Researcher: The binder covers a surface of acidic loops, exposed hydrophobic side chains and neighbouring helices on a barstar (barnase inhibitor) domain-containing protein from Microbacterium.

The target sequence is MSERQRRIWKSGVGGSRSRSGGVTSLAEPVHEGAGTAFVTLAGQRKEVAKARWNWNTELGLAVRVVRGRKMRVLAGVFNEFAAALQFPTYFGENKAAFDECIREADEFSRDAGLVVLLTEPDQILADEPVESLSWLIWTLEAAAVEWGMPIALGEWWDRPALPFHVVLAGDDPTIADSTSRWEAAGLSRPGTVDATGEISSL

The starting minibinder is MLSKSKFRRWYVQVKIIQKYLGDPNYEEKAKEHFEKMRKNEDFDEEDLEVLKFFKEKHGDKLDEEVIDLLIELVEEKLKENQ

Structure prediction before any mutation:
């Protein structure tokens, strides 16, 4: 057996079925190559509020709302996320600091996972070049994959896998407009989610 | 002092790149992934310390070929910043 083949064998293929497939619930960790962390929820305000309630009470998920009308430019993204996810007071309000803070899962260790609920997603970074939205998409997807990979090396910095999903919520025209613009910025076509937290992927 | 977040990030990146092992285009795919990392982050000497820690302490669980490539790429980047 070559050293390369031996190392592939040791890369952690233990015990689980090898299934290249989508995540089917907000309560499941996101895996690299399994799909996107992003899903859509089509509904009016009451329907979105009910879904948020069910995800928290039935699945134990932390649900944090960020408002698209406040996030038309990068500074708004930094402020909304820092408030909703309670970034540390020394948060530097730049892309690198945002990337560092969004990857931190330890504050949610007593929850079953995190949902970042984006309302008015058609407005997010709408006053910025498309590259800003591409950055946001890539950064949130990378964070979700990082959160979803358990670390069990016996080190003090070990942690379990935690789900991290981003839900674009709004009525049908808002979702259609948002999906079109976000796909142009690099988002893979998102699946849909319902009030039970079940995800229907492409 | 090496931060928890740097250990976790490099662990995740090594594991992702290890999925390319066995592909005839492994090195090209690994370098493409590394360039995506660089878009949002400057590297420093702590990144090398983390990668060397993984090579020395966890070489039975993480692939040394991947770690060595990443060390080379980070060293190359650090020289560009000098």
């Amino acid at each position: 057996m070559s050293e390369r083949q031996r190392r592939i064998w040791k890369s952690g293929v233990g015990g689980s079925r090898s299934r290249s497939g989508g995540v089917t619930s907000l309560a499941e960790p996101v895996h690299e190559g399994a799909g996107t962390a992003f899903v859509t929820l089509a509904g009016q305000r009451k329907e979105v509020a009910k879904a948020r309630w069910n995800w928290n009470t039935e699945l134990g998920l932390a649900v944090r709302v960020v408002r698209g009308r406040k996030m038309r430019v990068l500074a708004g993204v930094f402020n909304e996320f820092a408030a909703a996810l309670q970034f540390p007071t020394y948060f530097g309000e730049n892309k690198a600091a945002f990337d560092e803070c969004i990857r931190e899962a330890d504050e949610f260790s007593r929850d079953a996972g995190l949902v970042v609920l984006l309302t008015e997603p058609d407005q997010i970074l709408a006053d910025e070049p498309v590259e800003s939205l591409s950055w946001l998409i890539w950064t949130l997807e990378a964070a979700a994959v990082e959160w979803g990979m358990p670390i069990a090396l016996g080190e003090w910095w070990d942690r379990p896998a935690l789900p991290f999903h981003v839900v674009l919520a709004g009525d049908d025209p808002t979702i259609a407009d948002s999906t079109s613009r976000w796909e142009a910025a690099g988002l893979s076509r998102p699946g849909t989610v319902d009030a039970t937290g079940e995800i229907s992927s492409l | 002092m090496l931060s928890k977040s740097k250990f976790r990030r490099w662990y995740v990146q090594v594991k992702i790149i290890q999925k390319y092992l066995g592909d005839p285009n492994y090195e090209e795919k690994a370098k493409e992934h590394f360039e995506k990392m660089r878009k949002n982050e400057d590297f420093d000497e702590e990144d090398l310390e983390v990668l060397k820690f993984f090579k020395e302490k966890h070489g039975d669980k993480l692939d040394e070929e991947v770690i060595d490539l990443l060390i080379e790429l980070v060293e190359e980047k650090l020289k560009e910043n000098q």

Modeller: All the structures and outcomes here are computed predictions, not measurements.

Researcher: What do K4F and V12M do in the binder's first helix?

Modeller: The mutant ranks far lower. Phe4 still lies against target Trp156 and Trp157 but cannot make Lys4's salt bridge to Asp106. Met12 adds target Ile151 to valine's contacts. The lost charge pair is a plausible cause, though neither substitution is isolated.

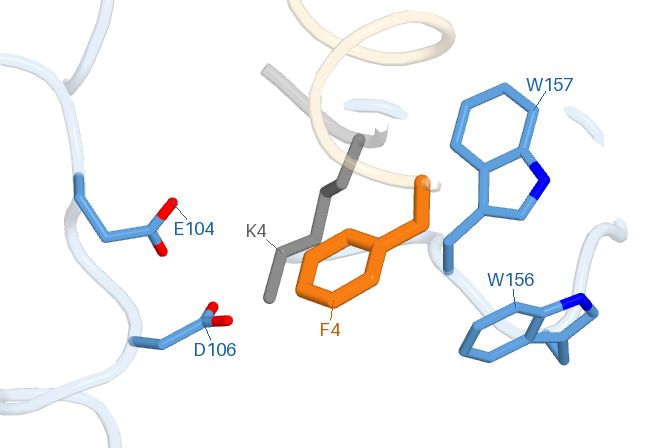
K4F beside target Asp106, Trp156 and Trp157, with the old side chain gray, the new orange and target residues blue. Each close-up shows one of several predicted models, with close polar atoms joined by dashes; the description keeps to bonds found in a majority of the models.

Researcher: And R8Q with N40D?

Modeller: The modelled interaction gets weaker, and the binder shifts. Its Arg8 pairs with target Glu104 and Asp106 and hydrogen-bonds to the backbone of Trp157 and Asp158. Of these bonds, neutral glutamine keeps only that to Trp157. In the second helix, Asp40 loses asparagine's contacts with target Trp135 and Trp138.

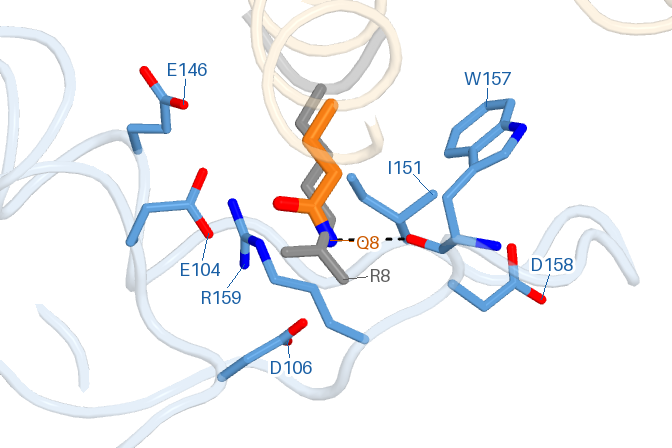
R8Q with target Glu104, Asp106, Trp157 and Asp158.

Researcher: How about R9I and E64K?

Modeller: They are predicted to be tolerated, with little change. Binder Ile9 gives up a salt bridge to target Asp99 but also removes a positive charge beside Arg103, so the effects may cancel. Position 64 makes no lasting target contact.

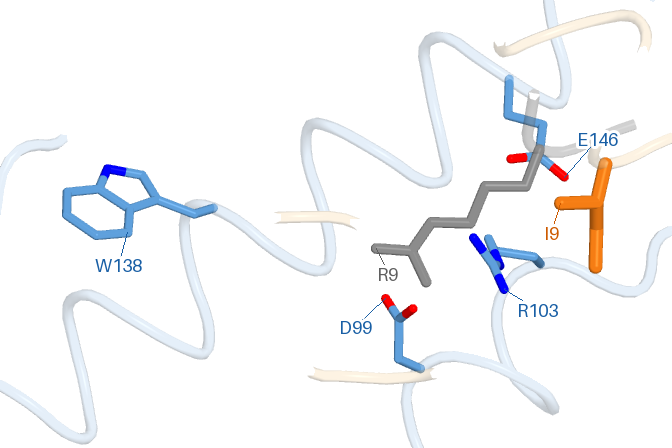
R9I near target Asp99 and Arg103.

Researcher: L2F and D60W, both in loops?

Modeller: The calculation strongly disfavors them. Binder Leu2 only grazes target Trp156, Asp60 has no stable partner, and neither new ring finds one. The pose shifts and contacts elsewhere drop away, for reasons the local contacts don't reveal.

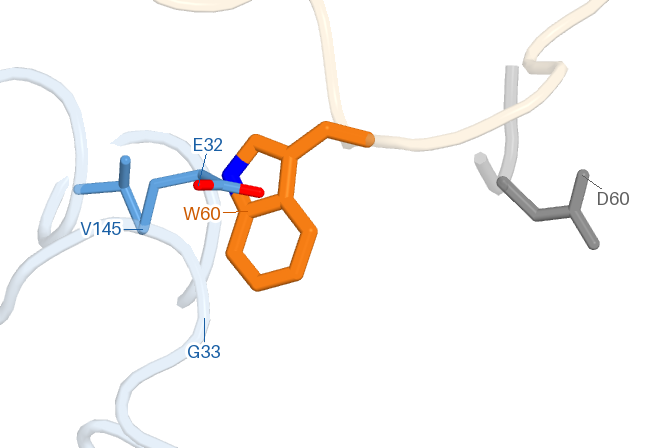
D60W with target Glu32, Gly33 and Val145, the old binder overlaid on the new pose.

Researcher: What about S5E with L62E?

Modeller: This mutant is inferior by the score. Replacing the binder's small Ser5 puts a negative charge near target Glu100 and Glu104, and repulsion may explain the shifted pose. Position 62 has no firm target contact either way.

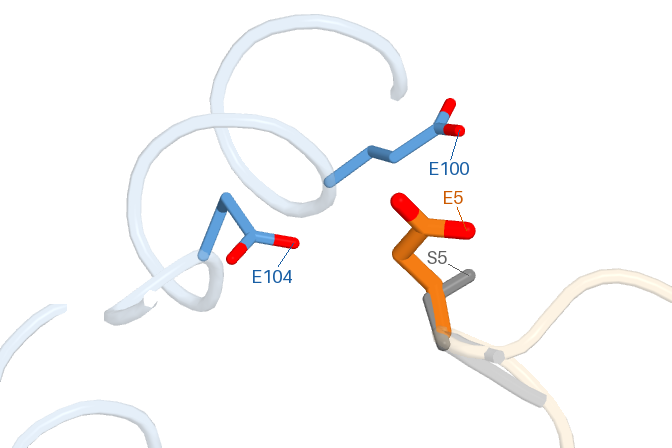
S5E near target Glu100 and Glu104.

Researcher: K15P and K61L?

Modeller: They are predicted to be damaging. Binder Lys15 rests on target Met149, while Lys61 brushes Leu153; both replacements touch target Trp9 instead. Proline lacks a backbone hydrogen-bond donor and may distort the first helix.

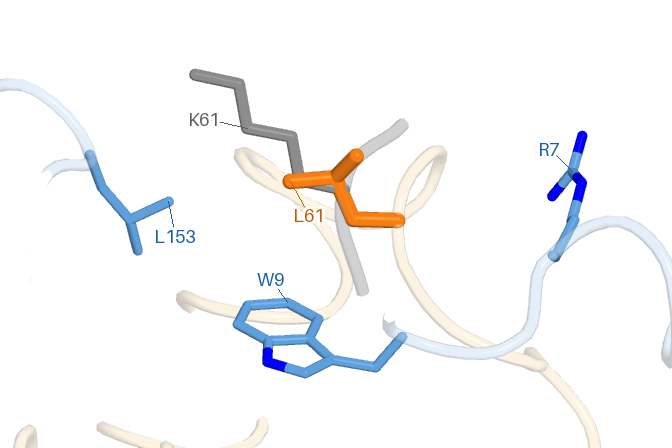
K61L with target Arg7, Trp9 and Leu153.

Researcher: Suppose E64K is paired with R8I.

Modeller: The modelled interaction becomes much weaker. The binder adopts a different pose, with Ile8 touching only target Trp157 and arginine's salt bridges and hydrogen bonds gone. E64K is tolerated alongside R9I, so R8I is the likelier cause.

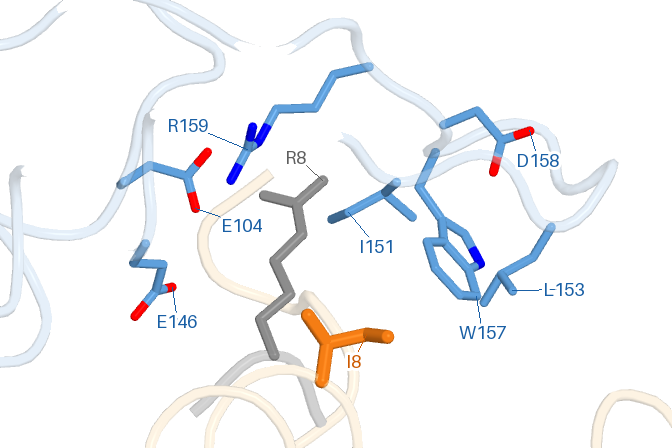
R8I with target Glu104, Ile151, Trp157 and Arg159.

Researcher: And R8E with Y11F?

Modeller: That pair ranks lower. Binder Glu8 gains a salt bridge to target Arg159 but faces acidic Glu104, Asp106 and Glu146. Phe11 preserves tyrosine's packing against target Met149, Ile151 and Leu153, which points toward the charge reversal.

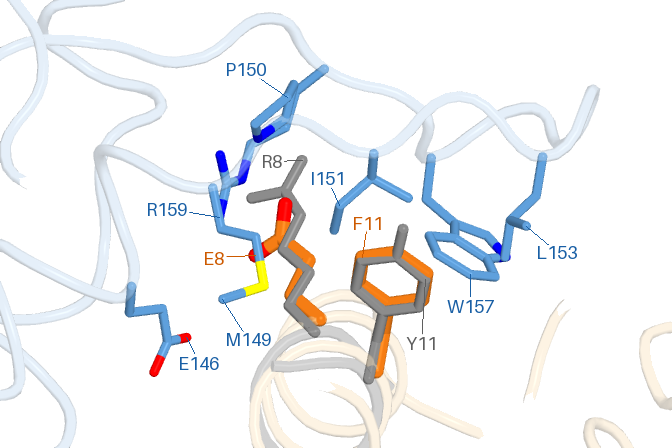
R8E and Y11F with target Glu146, Met149, Ile151, Leu153 and Arg159.

Researcher: What happens with R8N and K15E?

Modeller: The result is far inferior by the score. Binder Asn8 touches target Ile151 and hydrogen-bonds to Trp157, but makes no salt bridges, and the pose moves. Glu15 still meets target Met149. Every replacement of Arg8 so far forfeits its acidic partners, suggesting that its length and charge matter.

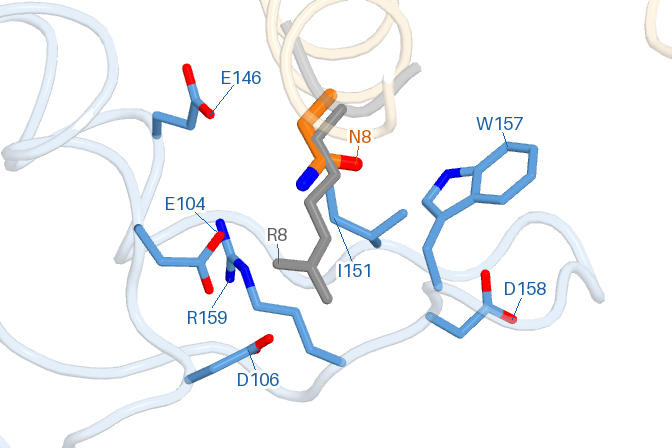
R8N with target Glu104, Asp106, Ile151 and Trp157.

Researcher: R9E together with K57E?

Modeller: The ranking hardly moves. Like isoleucine, binder Glu9 stays against target Arg103 without the Asp99 salt bridge, so that bridge looks dispensable. Glu57 loses only lysine's glancing contact with target Glu155.

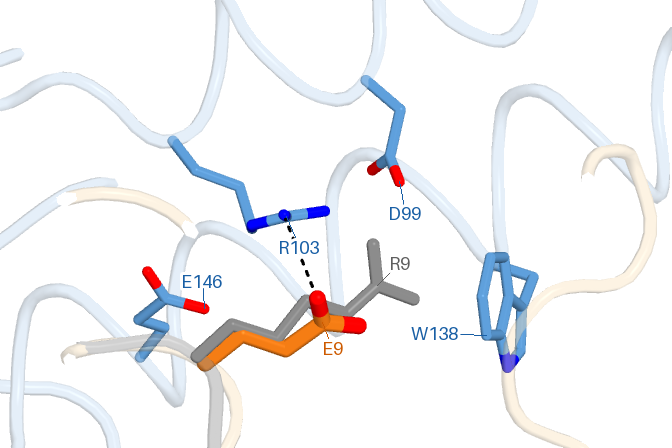
R9E near target Asp99 and Arg103.

Researcher: How do Y11I and D23W fare?

Modeller: The calculation disfavors them. Binder Ile11 retains target Ile151 and Leu153 but loses Met149, perhaps because it is shorter than an aromatic side chain. Trp23 merely skims target Gly15 and Ser16, where aspartate has no steady partner.

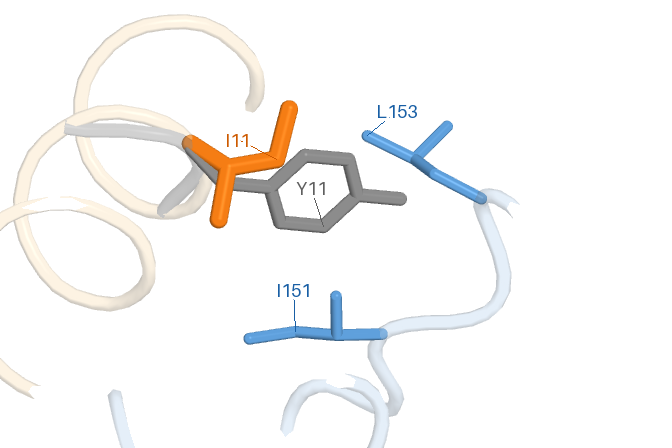
Y11I with target Ile151 and Leu153, the old binder overlaid on the new pose.

Researcher: What about L69R and K77Y in the fourth helix?

Modeller: They are predicted to be advantageous, and this mutant replaces the starting sequence as the working design. Neither position steadily touches the target, before or after. Elsewhere, binder Lys4 gains a salt bridge to target Glu104 and Asn40 loses its hydrogen bond to Trp135. Any benefit seems indirect.

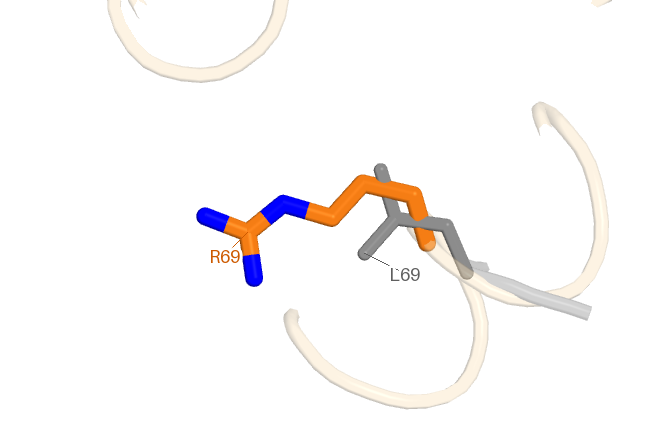
L69R, with no target residue near enough to draw.

Researcher: On that background, K4L and F53N?

Modeller: The modelled interaction gets far weaker. Binder Leu4 keeps target Trp156 and Trp157 but loses the salt bridges to Glu104 and Asp106. In the third helix, Asn53 gives up phenylalanine's contact with target Glu155. As with K4F, hydrophobic packing apparently cannot replace the charge, though the accompanying substitution may contribute.

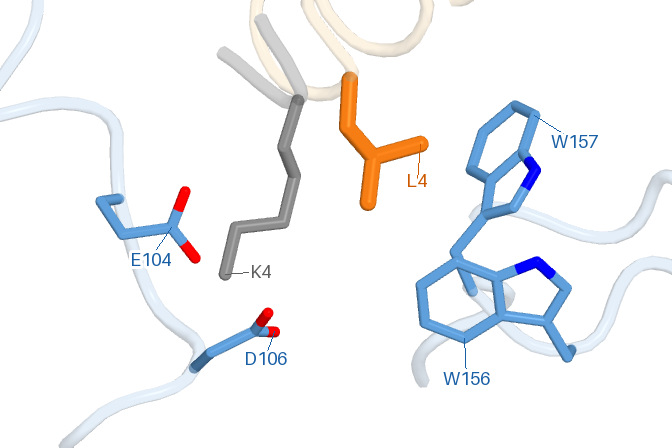
K4L with target Glu104, Asp106, Trp156 and Trp157.

Researcher: F7G and M37L?

Modeller: They rank about level with the working design and are not kept. The binder's contacts from Phe7 to target Trp157 and from Met37 to Trp138 both become marginal. Its Phe54, Lys61 and Leu62 pick up target Leu153, possibly compensating.

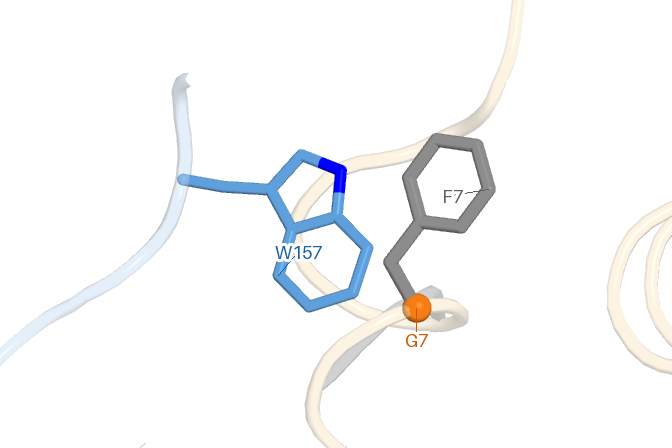
F7G beside target Trp157.

Researcher: And K15Q with F53L?

Modeller: The calculation is essentially indifferent, so the working design stands. Binder Gln15 rests on target Met149 as lysine does, suggesting that charge is unnecessary there. Leu53 loses target Glu155, so that loss alone probably doesn't explain the K4L, F53N result.

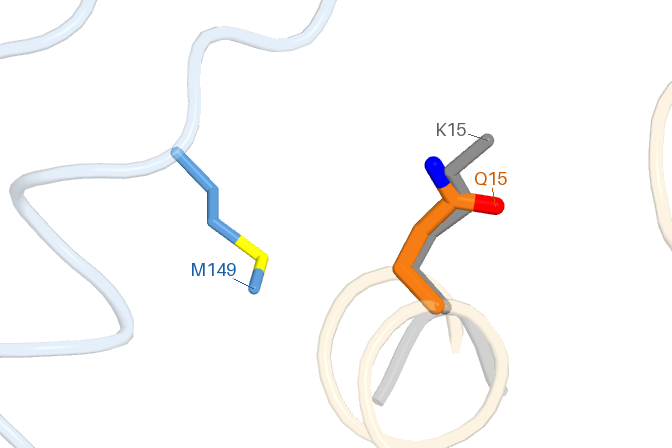
K15Q beside target Met149.

Researcher: What do M37F and H58Y give?

Modeller: A lower-ranking mutant. Binder Tyr58 keeps histidine's contacts with target Leu153 and Glu155 and adds Trp157, while Phe37 scarcely reaches Trp138. The binder also loses its bonds from Lys4 to target Glu104 and from Ser5 to Arg103. The larger rings may disturb its seating.

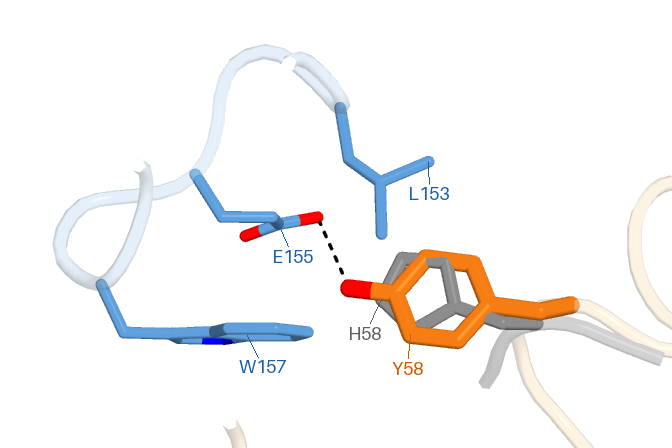
H58Y with target Leu153, Glu155 and Trp157.

Researcher: N40F and V66A?

Modeller: The modelled interaction gets stronger, and both enter the working design. Binder Asn40 touches only target Trp138 by this stage, whereas Phe40 spreads across Ser134, Trp135 and Trp138. An aromatic ring plausibly suits this tryptophan-rich helix better than a small polar group. Position 66 stays off the interface, but an indirect contribution remains possible.

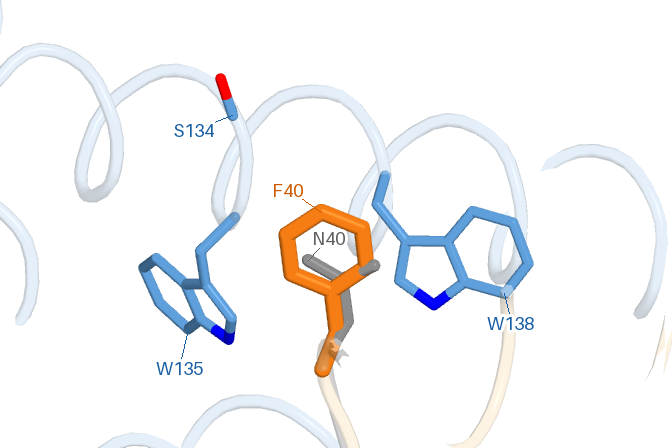
N40F with target Ser134, Trp135 and Trp138.

Researcher: What if F7G is combined with E41V?

Modeller: The calculation favors the pair, and both are carried forward. Binder Glu41, in a loop, hydrogen-bonds to target Trp138 but sits near the like charge of Asp99. Valine removes that repulsion and lies against Trp138. Gly7 again only brushes target Trp157. Since F7G brings no gain with M37L, E41V is the likelier contributor, although the backgrounds differ.

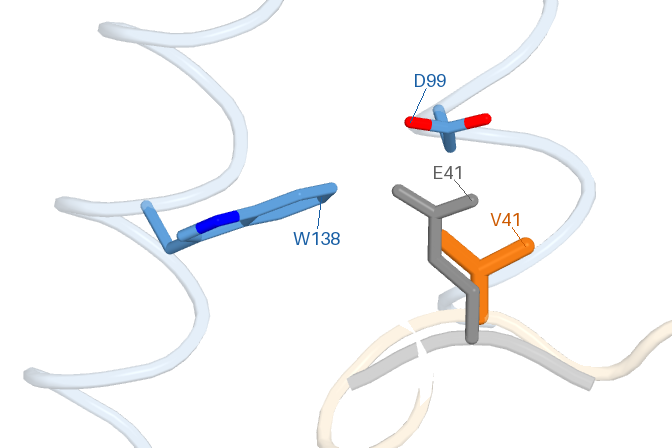
E41V with target Asp99 and Trp138.

Researcher: Which design is best overall?

Modeller: The one carrying F7G, N40F, E41V, V66A, L69R and K77Y. It ranks far above the start, with a confidently predicted interface.

Its sequence is MLSKSKGRRWYVQVKIIQKYLGDPNYEEKAKEHFEKMRKFVDFDEEDLEVLKFFKEKHGDKLDEEAIDRLIELVEEYLKENQ

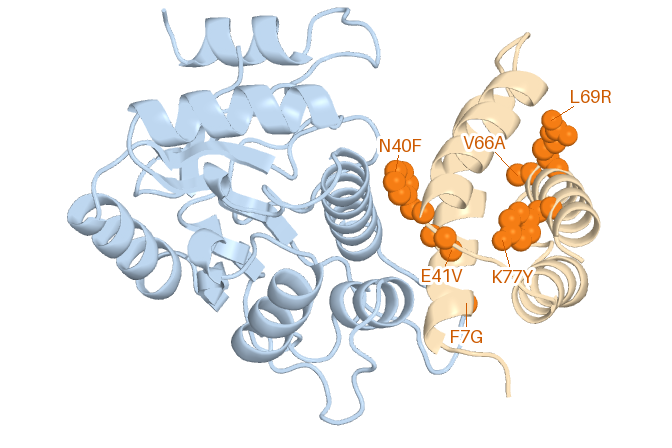
The final complex, target pale blue and binder pale orange, with side chains that differ from the start as orange spheres.

Researcher: So what does this target want from a binder?

Modeller: The predictions favor long, positive side chains at binder positions 4 and 8, pairing with target Glu104 and Asp106 while lying against Trp157. They favor an aromatic at position 11 over target Met149, Ile151 and Leu153, and hydrophobic residues at 40 and 41 against target Trp138, with a ring at 40 also reaching Trp135. Binder His58 holds target Leu153 and Glu155, while positions 7 and 9 look forgiving.

With the caution that every mutant changes a pair of residues, the predictions argue against removing the charges of binder Lys4 or Arg8, placing acids at 5 or 41 near the target's own acids, and putting proline into the first helix.